Designing a minibinder for an N-acetyltransferase domain-containing protein

The target was an N-acetyltransferase domain-containing protein from Sphingomonadales, possibly a single domain of it, and the binder was a 70-residue miniprotein. All structures and changes in binding were computed, not measured.

Target sequence: MTHEMNFGNPISVAPLRSTQIGQAFPLVREVAPILMFEQWIRIASPLTREDKFDRRGILAATVASGHLYGLCLYRVEPLKSPKPLVAHYLAAFGIGQQAPVARSLVAAIDSLAFRLGCEIIQTSVASSQRSVRACLEAAGHRIRQVEFSKYIGDAEDNQMPARYTDLSWLEQWHRGDDISSAAKRG

Starting binder: MDKEEYEILIKKMLKFLDELKELKKKGIPPEVYKDRLEYYEDFFKKTGNKGFDNKKFNKVKDEVKEILKE

Predicted structure:
């Protein structure tokens, strides 16, 4: 199998290990800047358990030395049609050379969705992650929407409702398996 | 490594230094950023060491290492 290279070091993508959760914080913070370290630990810890990887997890792109340069959170929503793999917090780190990391992540996402029987892949990509966006497009993903936001400012003490924060998706993950808990009972 | 890449490297390291100062005040263990420092060192060594002044890079690197010392 051919692997992408970063400075001549092969890149592999695998589930994040529990020992890497702290190591991953700088990456996830690039795409979720309001995330606090202890919040990250609480959210990531259950996602590193092996028995749920067919439903949710964290993918980590590492080089042969063990350094972590890429991250992606995912979940499968089996009650939706078409059945999606949903990927958030895609981050690739580097200077002018994020593309090998980003290509490795995108290839792993595509392969994972195929293995899990998903019919569609839905990704959310921060505007700062230009290499990830380019790699997604090159792999056949299409832009469906663009979200604009404006912070009104702390001087007015205005805050967005909790449902519009970057953390709402992560808190949903943290709480557990019932992604459709708001689904109608009738 | 060209001049634009060197400017980007220095700019990113300065931003990294500022971020470390902020996060250290919040009690975040600095070793979580070890990979990022090693990436910048490797980038400079493998792509930019030739033909660029080491003094500016080394100054910023030393400031980062001082913060990470604790």
């Amino acid at each position: 199998m051919t692997h992408e290279m970063n400075f001549g070091n092969p890149i592999s993508v695998a589930p994040l290990r529990s020992t890497q959760i702290g190591q991953a914080f700088p990456l996830v913070r690039e795409v979720a800047p309001i995330l606090m370290f202890e919040q990250w630990i609480r959210i990531a810890s259950p996602l590193t358990r092996e028995d749920k990887f067919d439903r949710r997890g964290i993918l980590a792109a590492t080089v042969a030395s063990g350094h972590l340069y890429g991250l992606c959170l995912y979940r499968v929503e089996p009650l939706k049609s078409p059945k999606p793999l949903v990927a958030h917090y895609l981050a690739a780190f580097g200077i002018g050379q994020q593309a090998p990391v980003a290509r490795s992540l995108v290839a792993a996402i595509d392969s994972l969705a195929f293995r899990l029987g998903c019919e569609i892949i839905q990704t959310s990509v921060a505007s700062s992650q230009r290499s990830v966006r380019a790699c997604l497009e090159a792999a056949g993903h299409r832009i469906r929407q663009v979200e604009f936001s404006k912070y009104i400012g702390d001087a007015e003490d205005n805050q967005m409702p909790a449902r519009y924060t970057d953390l709402s998706w992560l808190e949903q993950w943290h709480r557990g398996d019932d992604i459709s808990s708001a689904a109608k009972r009738g | 490594m060209d001049k634009e890449e060197y400017e980007i490297l220095i700019k990113k390291m300065l931003k990294f230094l500022d971020e470390l100062k902020e996060l250290k005040k919040k009690g975040i263990p600095p070793e979580v950023y070890k990979d990022r420092l090693e990436y910048y060192e490797d980038f400079f060594k493998k792509t930019g060491n030739k033909g660029f002044d080491n003094k500016k890079f080394n100054k910023v690197k030393d400031e980062v290492k001082e913060i990470l010392k604790e």

The site had a helical side, where target Phe25, Pro26 and Phe37 lay among polar residues such as Gln23, Arg29 and Glu30. Its other side was mostly loops, with target Phe7, His67 to Tyr69, and Phe93 to Ile95. The binder met this surface with its first two helices and the loop between them. Each variant was made from, and compared with, the best design so far, called the parent sequence.

The first mutation was K3L, and predicted affinity improved. This position, at the start of the binder's first helix, had no lasting contact with the target as either lysine or leucine. Leucine suits helices, but the contacts did not explain the gain. K3L was carried forward.

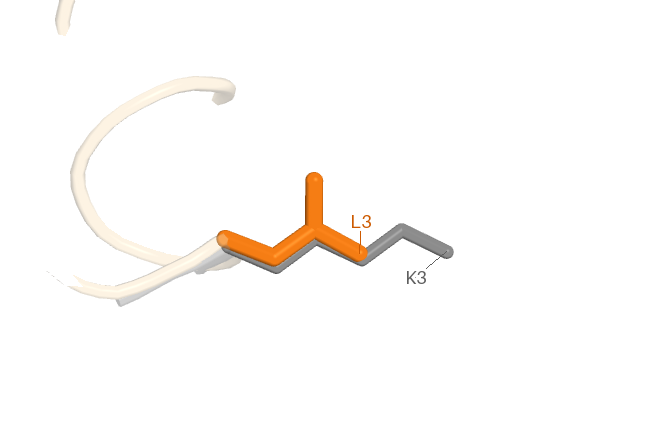
K3L, with the old binder overlaid on the new pose, the old side chain gray and the new one orange; target residues, blue elsewhere, are too distant to appear. In every panel, a dashed line is a polar contact in that particular model; some don't hold up in repeat predictions, and the text doesn't count them.

When E5Q and I8F were introduced into the first helix, modelled binding declined sharply. Binder Glu5 had only grazed target Ile95 and Gly96, and glutamine made no stable contact. Phenylalanine at position 8 still lay against target Ile95, as isoleucine had. The ring may have fitted there less well, but the effects of the two mutations could not be separated.

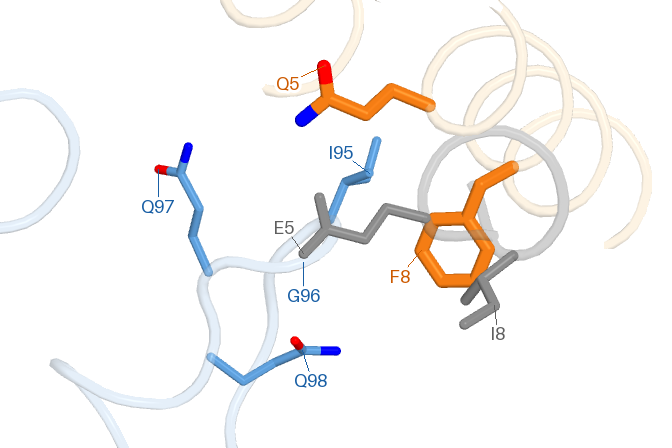
E5Q and I8F with target Ile95, Gly96, Gln97 and Gln98.

In silico, E5V with F43W greatly lowered affinity for the target. Binder Phe43, in the second helix, had rested against target Phe7 and Ile95, while binder Glu5 sat at the fringe. The variant could not be placed reliably on the target, so its contacts were unknown. Tryptophan may have been too bulky, although valine, a poor helix former, could also have contributed.

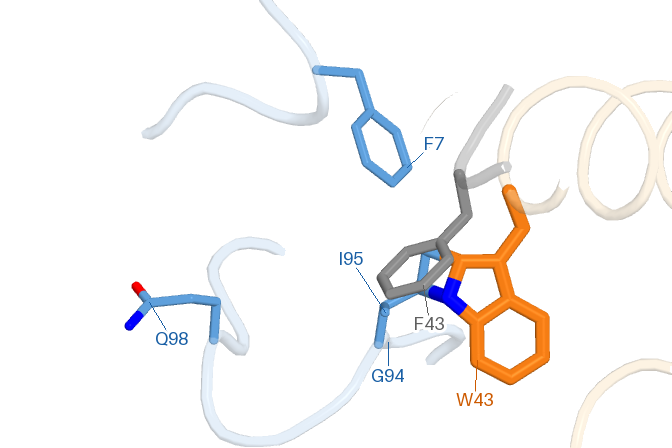
F43W with target Phe7, Gly94, Ile95 and Gln98.

The E22I variant was predicted to bind far less avidly than the parent sequence. Neither side chain at this first-helix position held a contact with the target. Elsewhere, binder Ile8 left target Ile95 and binder Asp35 stopped packing against target Gln23, while binder Asp42 reached target Phe7. In this pose, the mutation plausibly traded a well-solvated charge for a hydrophobic group with no partner.

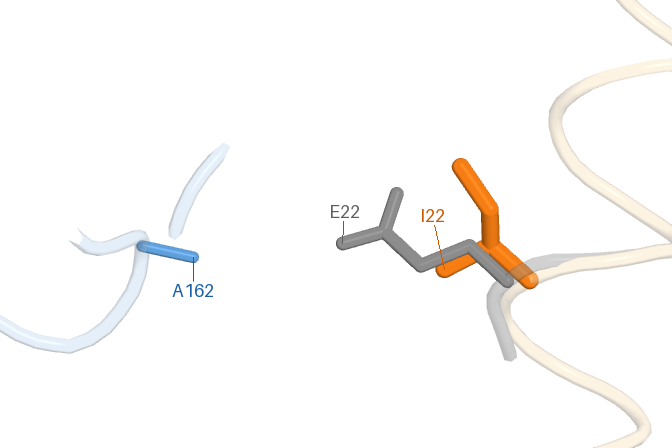
E22I with target Ala162.

For V32Q with D35W, both in the second helix, computed affinity improved. Binder Val32 had touched target Gly22 and Pro26, whereas glutamine hydrogen-bonded to the backbone of target Thr19 and lay against Gln23. Binder Asp35 had hydrogen-bonded to target Gln23, His67 and the backbone of Leu68. Tryptophan replaced those bonds with packing across target His67, Leu68, Tyr69 and Phe93, a largely aromatic patch that would suit a broad ring.

The pose also shifted. Binder Lys12 gained a salt bridge to target Glu30, and binder Lys15 reached target Arg29 and the backbone of Pro26. In exchange, binder Ile28, Pro29 and Tyr33 parted from target Phe25, Phe37 and Pro26, respectively. The gain belonged to the pair of mutations, and both entered the parent sequence.

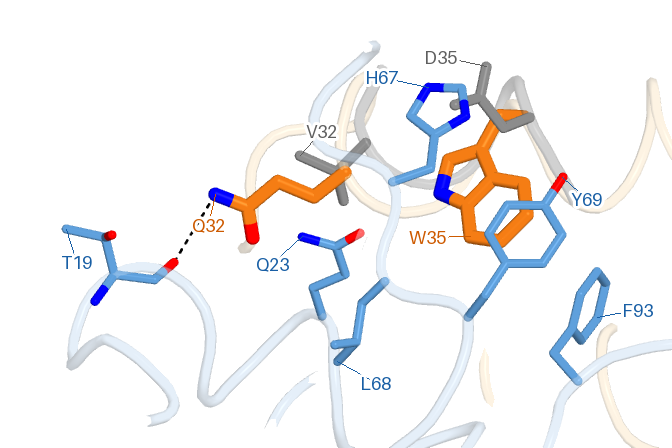
V32Q and D35W, with the old binder overlaid on the new pose, beside target Thr19, Gln23, His67, Leu68, Tyr69 and Phe93.

When W35F was introduced, predicted binding fell steeply. Phenylalanine kept the contacts with target His67 and Tyr69 but no longer reached Leu68 or Phe93, and binder Lys15 lost its hold on target Pro26 and Arg29. This single change suggested that an aromatic ring was not enough at position 35, and that the larger indole was needed to span the patch.

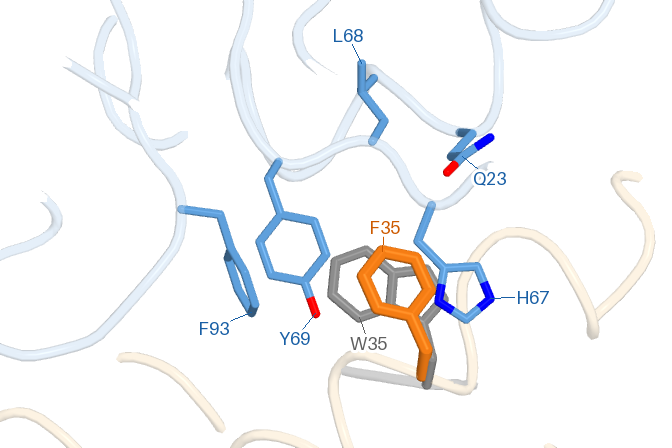
W35F with target Gln23, His67, Leu68, Tyr69 and Phe93.

In silico, E19S left affinity essentially unaltered. Binder Glu19, in the first helix, had formed a salt bridge with target Arg29 and lain against Phe25 and Pro26. Serine kept the latter two contacts and gave up the bridge. Binder Lys15 lost contacts too, while binder Phe16, Glu22 and Lys26 gained packing on target Pro26, Phe25 and Glu38, respectively. These changes may have offset each other, and the parent sequence was retained.

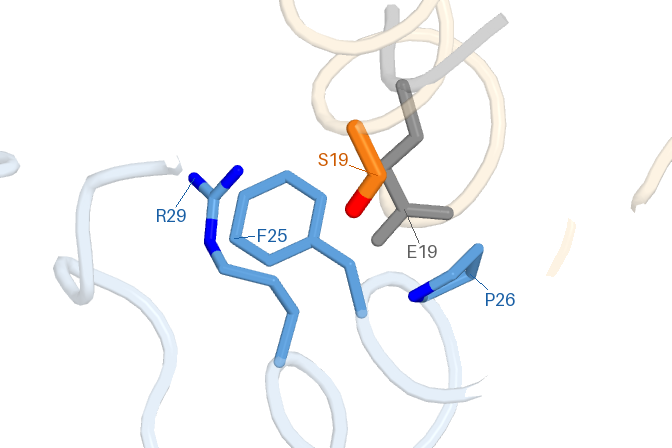
E19S with target Phe25, Pro26 and Arg29.

The variant carrying K15R and Q32P was expected to bind much less avidly than the parent sequence. Binder Lys15 had paired with target Glu30 and hydrogen-bonded to the backbone of Pro26, yet arginine, despite its equal charge, found no lasting contact. Proline at binder position 32 still touched target Gln23 but lost the hydrogen bond to Thr19, and may have strained the helix. The salt bridge with target Arg29 also passed from binder Glu19 to Glu22. Either mutation could have caused the decline.

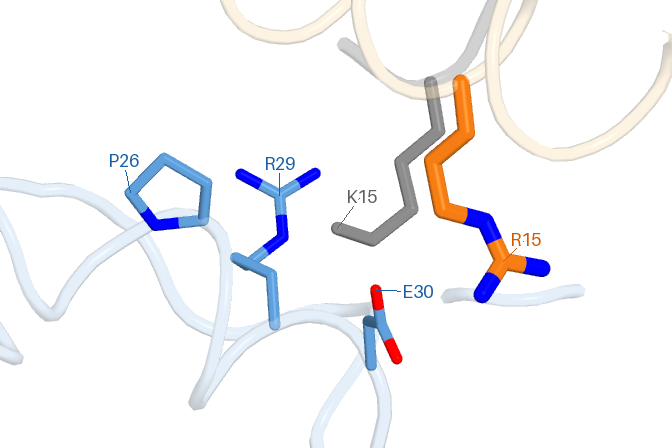
K15R with target Pro26, Arg29 and Glu30.

For W35F with R36Y, predicted affinity was severely compromised. Binder Trp35 and Arg36 had both leaned on target Phe93, with the arginine also covering target Pro26. No dependable pose emerged for the variant. Since W35F had already been very costly alone, the result showed only that tyrosine next door did not rescue it.

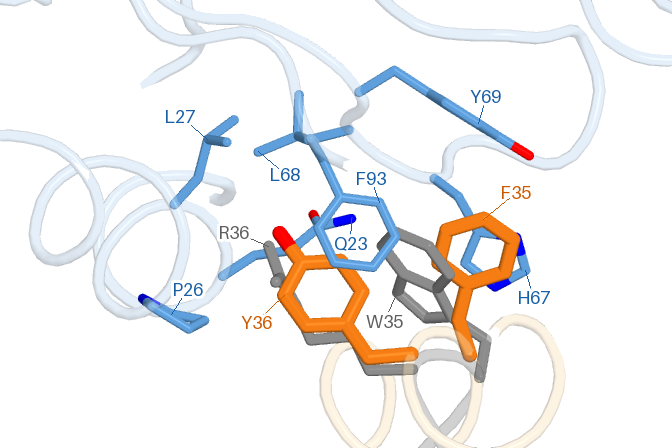
W35F and R36Y with target residues including Pro26, His67, Leu68, Tyr69 and Phe93.

When L9Q and K12A were placed in the first helix, computed binding dropped markedly. Binder Leu9 and Lys12 had both packed against target Ile95, and the lysine had also paired with target Glu30. The variant's placement was too uncertain to give contacts. A polar glutamine and a short alanine would probably cover that isoleucine poorly, and alanine cannot form a salt bridge, but their separate costs were unknown.

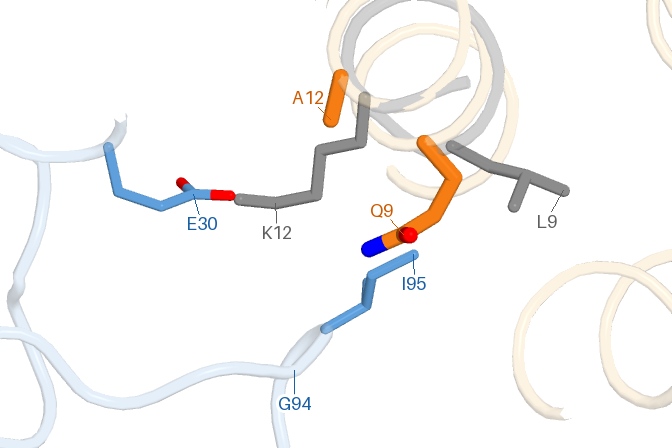
L9Q and K12A, with the variant overlaid on the earlier pose, beside target Glu30, Gly94 and Ile95.

In silico, Y39W lowered affinity by a wide margin. Binder Tyr39, in the second helix, had fitted against target Phe93 and Gly94 and hydrogen-bonded to the backbone of Ile95. With tryptophan, the binding mode was left unresolved. The larger ring probably could not reproduce that combination of close fit and hydrogen-bond geometry.

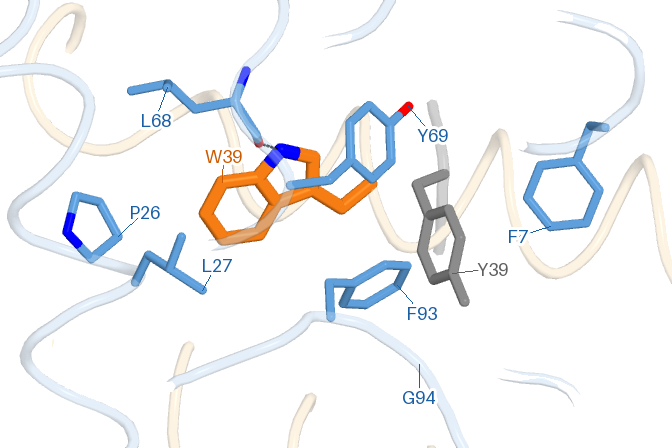
Y39W with target residues including Phe7, Tyr69, Phe93 and Gly94.

The variant with E22I and I28V was predicted to bind more avidly than the parent sequence. Binder Glu22 by now lay against target Phe37, close to the like charge of target Glu38. Isoleucine removed that charge and packed against both target Phe25 and Phe37. In the binder's loop, Val28 kept the contacts that Ile28 had made with target Gly22 and Phe37.

E22I alone had fared very badly when position 22 had no partner, so the shift in pose had plausibly given the same side chain a hydrophobic surface to cover. A contribution from I28V could not be excluded, and both mutations were carried forward.

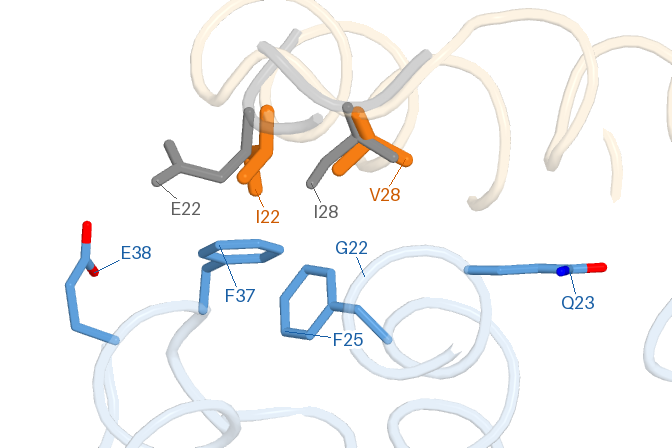
E22I and I28V with target Gly22, Gln23, Phe25, Phe37 and Glu38.

For E19S with R36M, modelled affinity was about the same. Binder Ser19 replaced the salt bridge to target Arg29 with a hydrogen bond, and binder Met36 kept target Phe93 but lost Pro26. Binder Lys12 let go of target Glu30 and Ile95, and binder Val28 of target Gly22. Meanwhile binder Met13 reached target Ile95, and binder Phe16 reached target Pro26 and Leu27. The new hydrophobic packing may have balanced the losses. Neither mutation was kept.

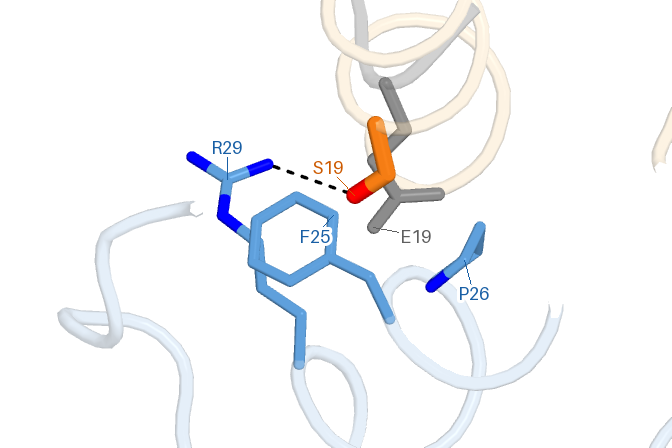
E19S beside target Phe25, Pro26 and Arg29.

When N49S was introduced, predicted binding held steady. The position lay in a binder loop beyond the second helix, where neither asparagine nor serine engaged the target consistently. A neutral result fitted such a mild polar exchange, and the parent sequence stayed as it was.

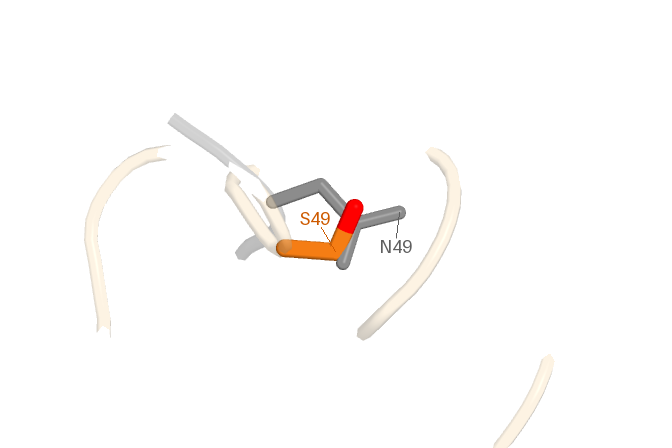
N49S, with no target residue near enough to be shown.

In silico, E19S with K50P made no appreciable difference to affinity. Binder Ser19 again touched target Pro26 and hydrogen-bonded to Arg29, while the binder's loop position 50 stayed out of the interface with either residue. Binder Leu23 gained contacts with target Gly22 and Phe37, and binder Gln32 a hydrogen bond to the backbone of target Gln23. The salt bridge at position 19 again appeared replaceable, though the variant was not adopted.

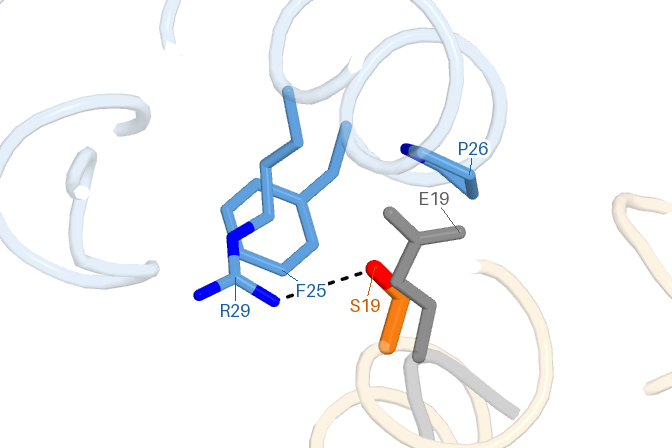
E19S near target Phe25, Pro26 and Arg29.

The best design overall carried K3L, E22I, I28V, V32Q and D35W. It was predicted to bind far better than the starting binder, and its interface was modelled with confidence.

Final binder: MDLEEYEILIKKMLKFLDELKILKKKGVPPEQYKWRLEYYEDFFKKTGNKGFDNKKFNKVKDEVKEILKE

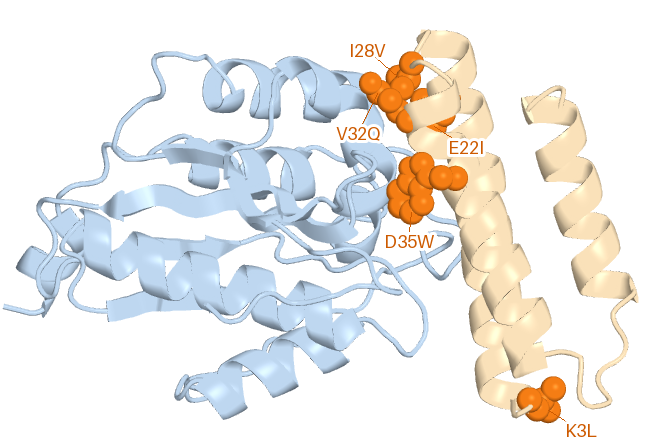
The final complex, with the target pale blue, the binder pale orange and the side chains that differ from the start as orange spheres.

On the loop side of this target, the predictions favored aromatic residues of particular shapes. They preferred tryptophan at binder position 35, spanning target His67, Leu68, Tyr69 and Phe93, and tyrosine at position 39, bonded to the backbone of target Ile95. The side chain of that isoleucine was covered by binder Ile8, Leu9, Lys12, Tyr40 and Phe43.

On the helical side, the favored design set aliphatic binder residues at positions 22, 23 and 28 against the surface around target Phe25 and Phe37, with binder Gln32 bonded to the backbone of target Thr19. Binder Lys12 and Lys15 complemented target Glu30, and binder Lys26 complemented target Glu38. Position 19 accepted glutamate or serine, and the changes tried at loop positions 49 and 50 were tolerated.

The predictions argued against shrinking the binder's ring at position 35, enlarging the one at 39, or making position 22 hydrophobic in a pose that offered it no partner. With less certainty, because these mutations came in pairs, they also disfavored bulkier or more polar packing around target Ile95, arginine at binder position 15 and proline at 32.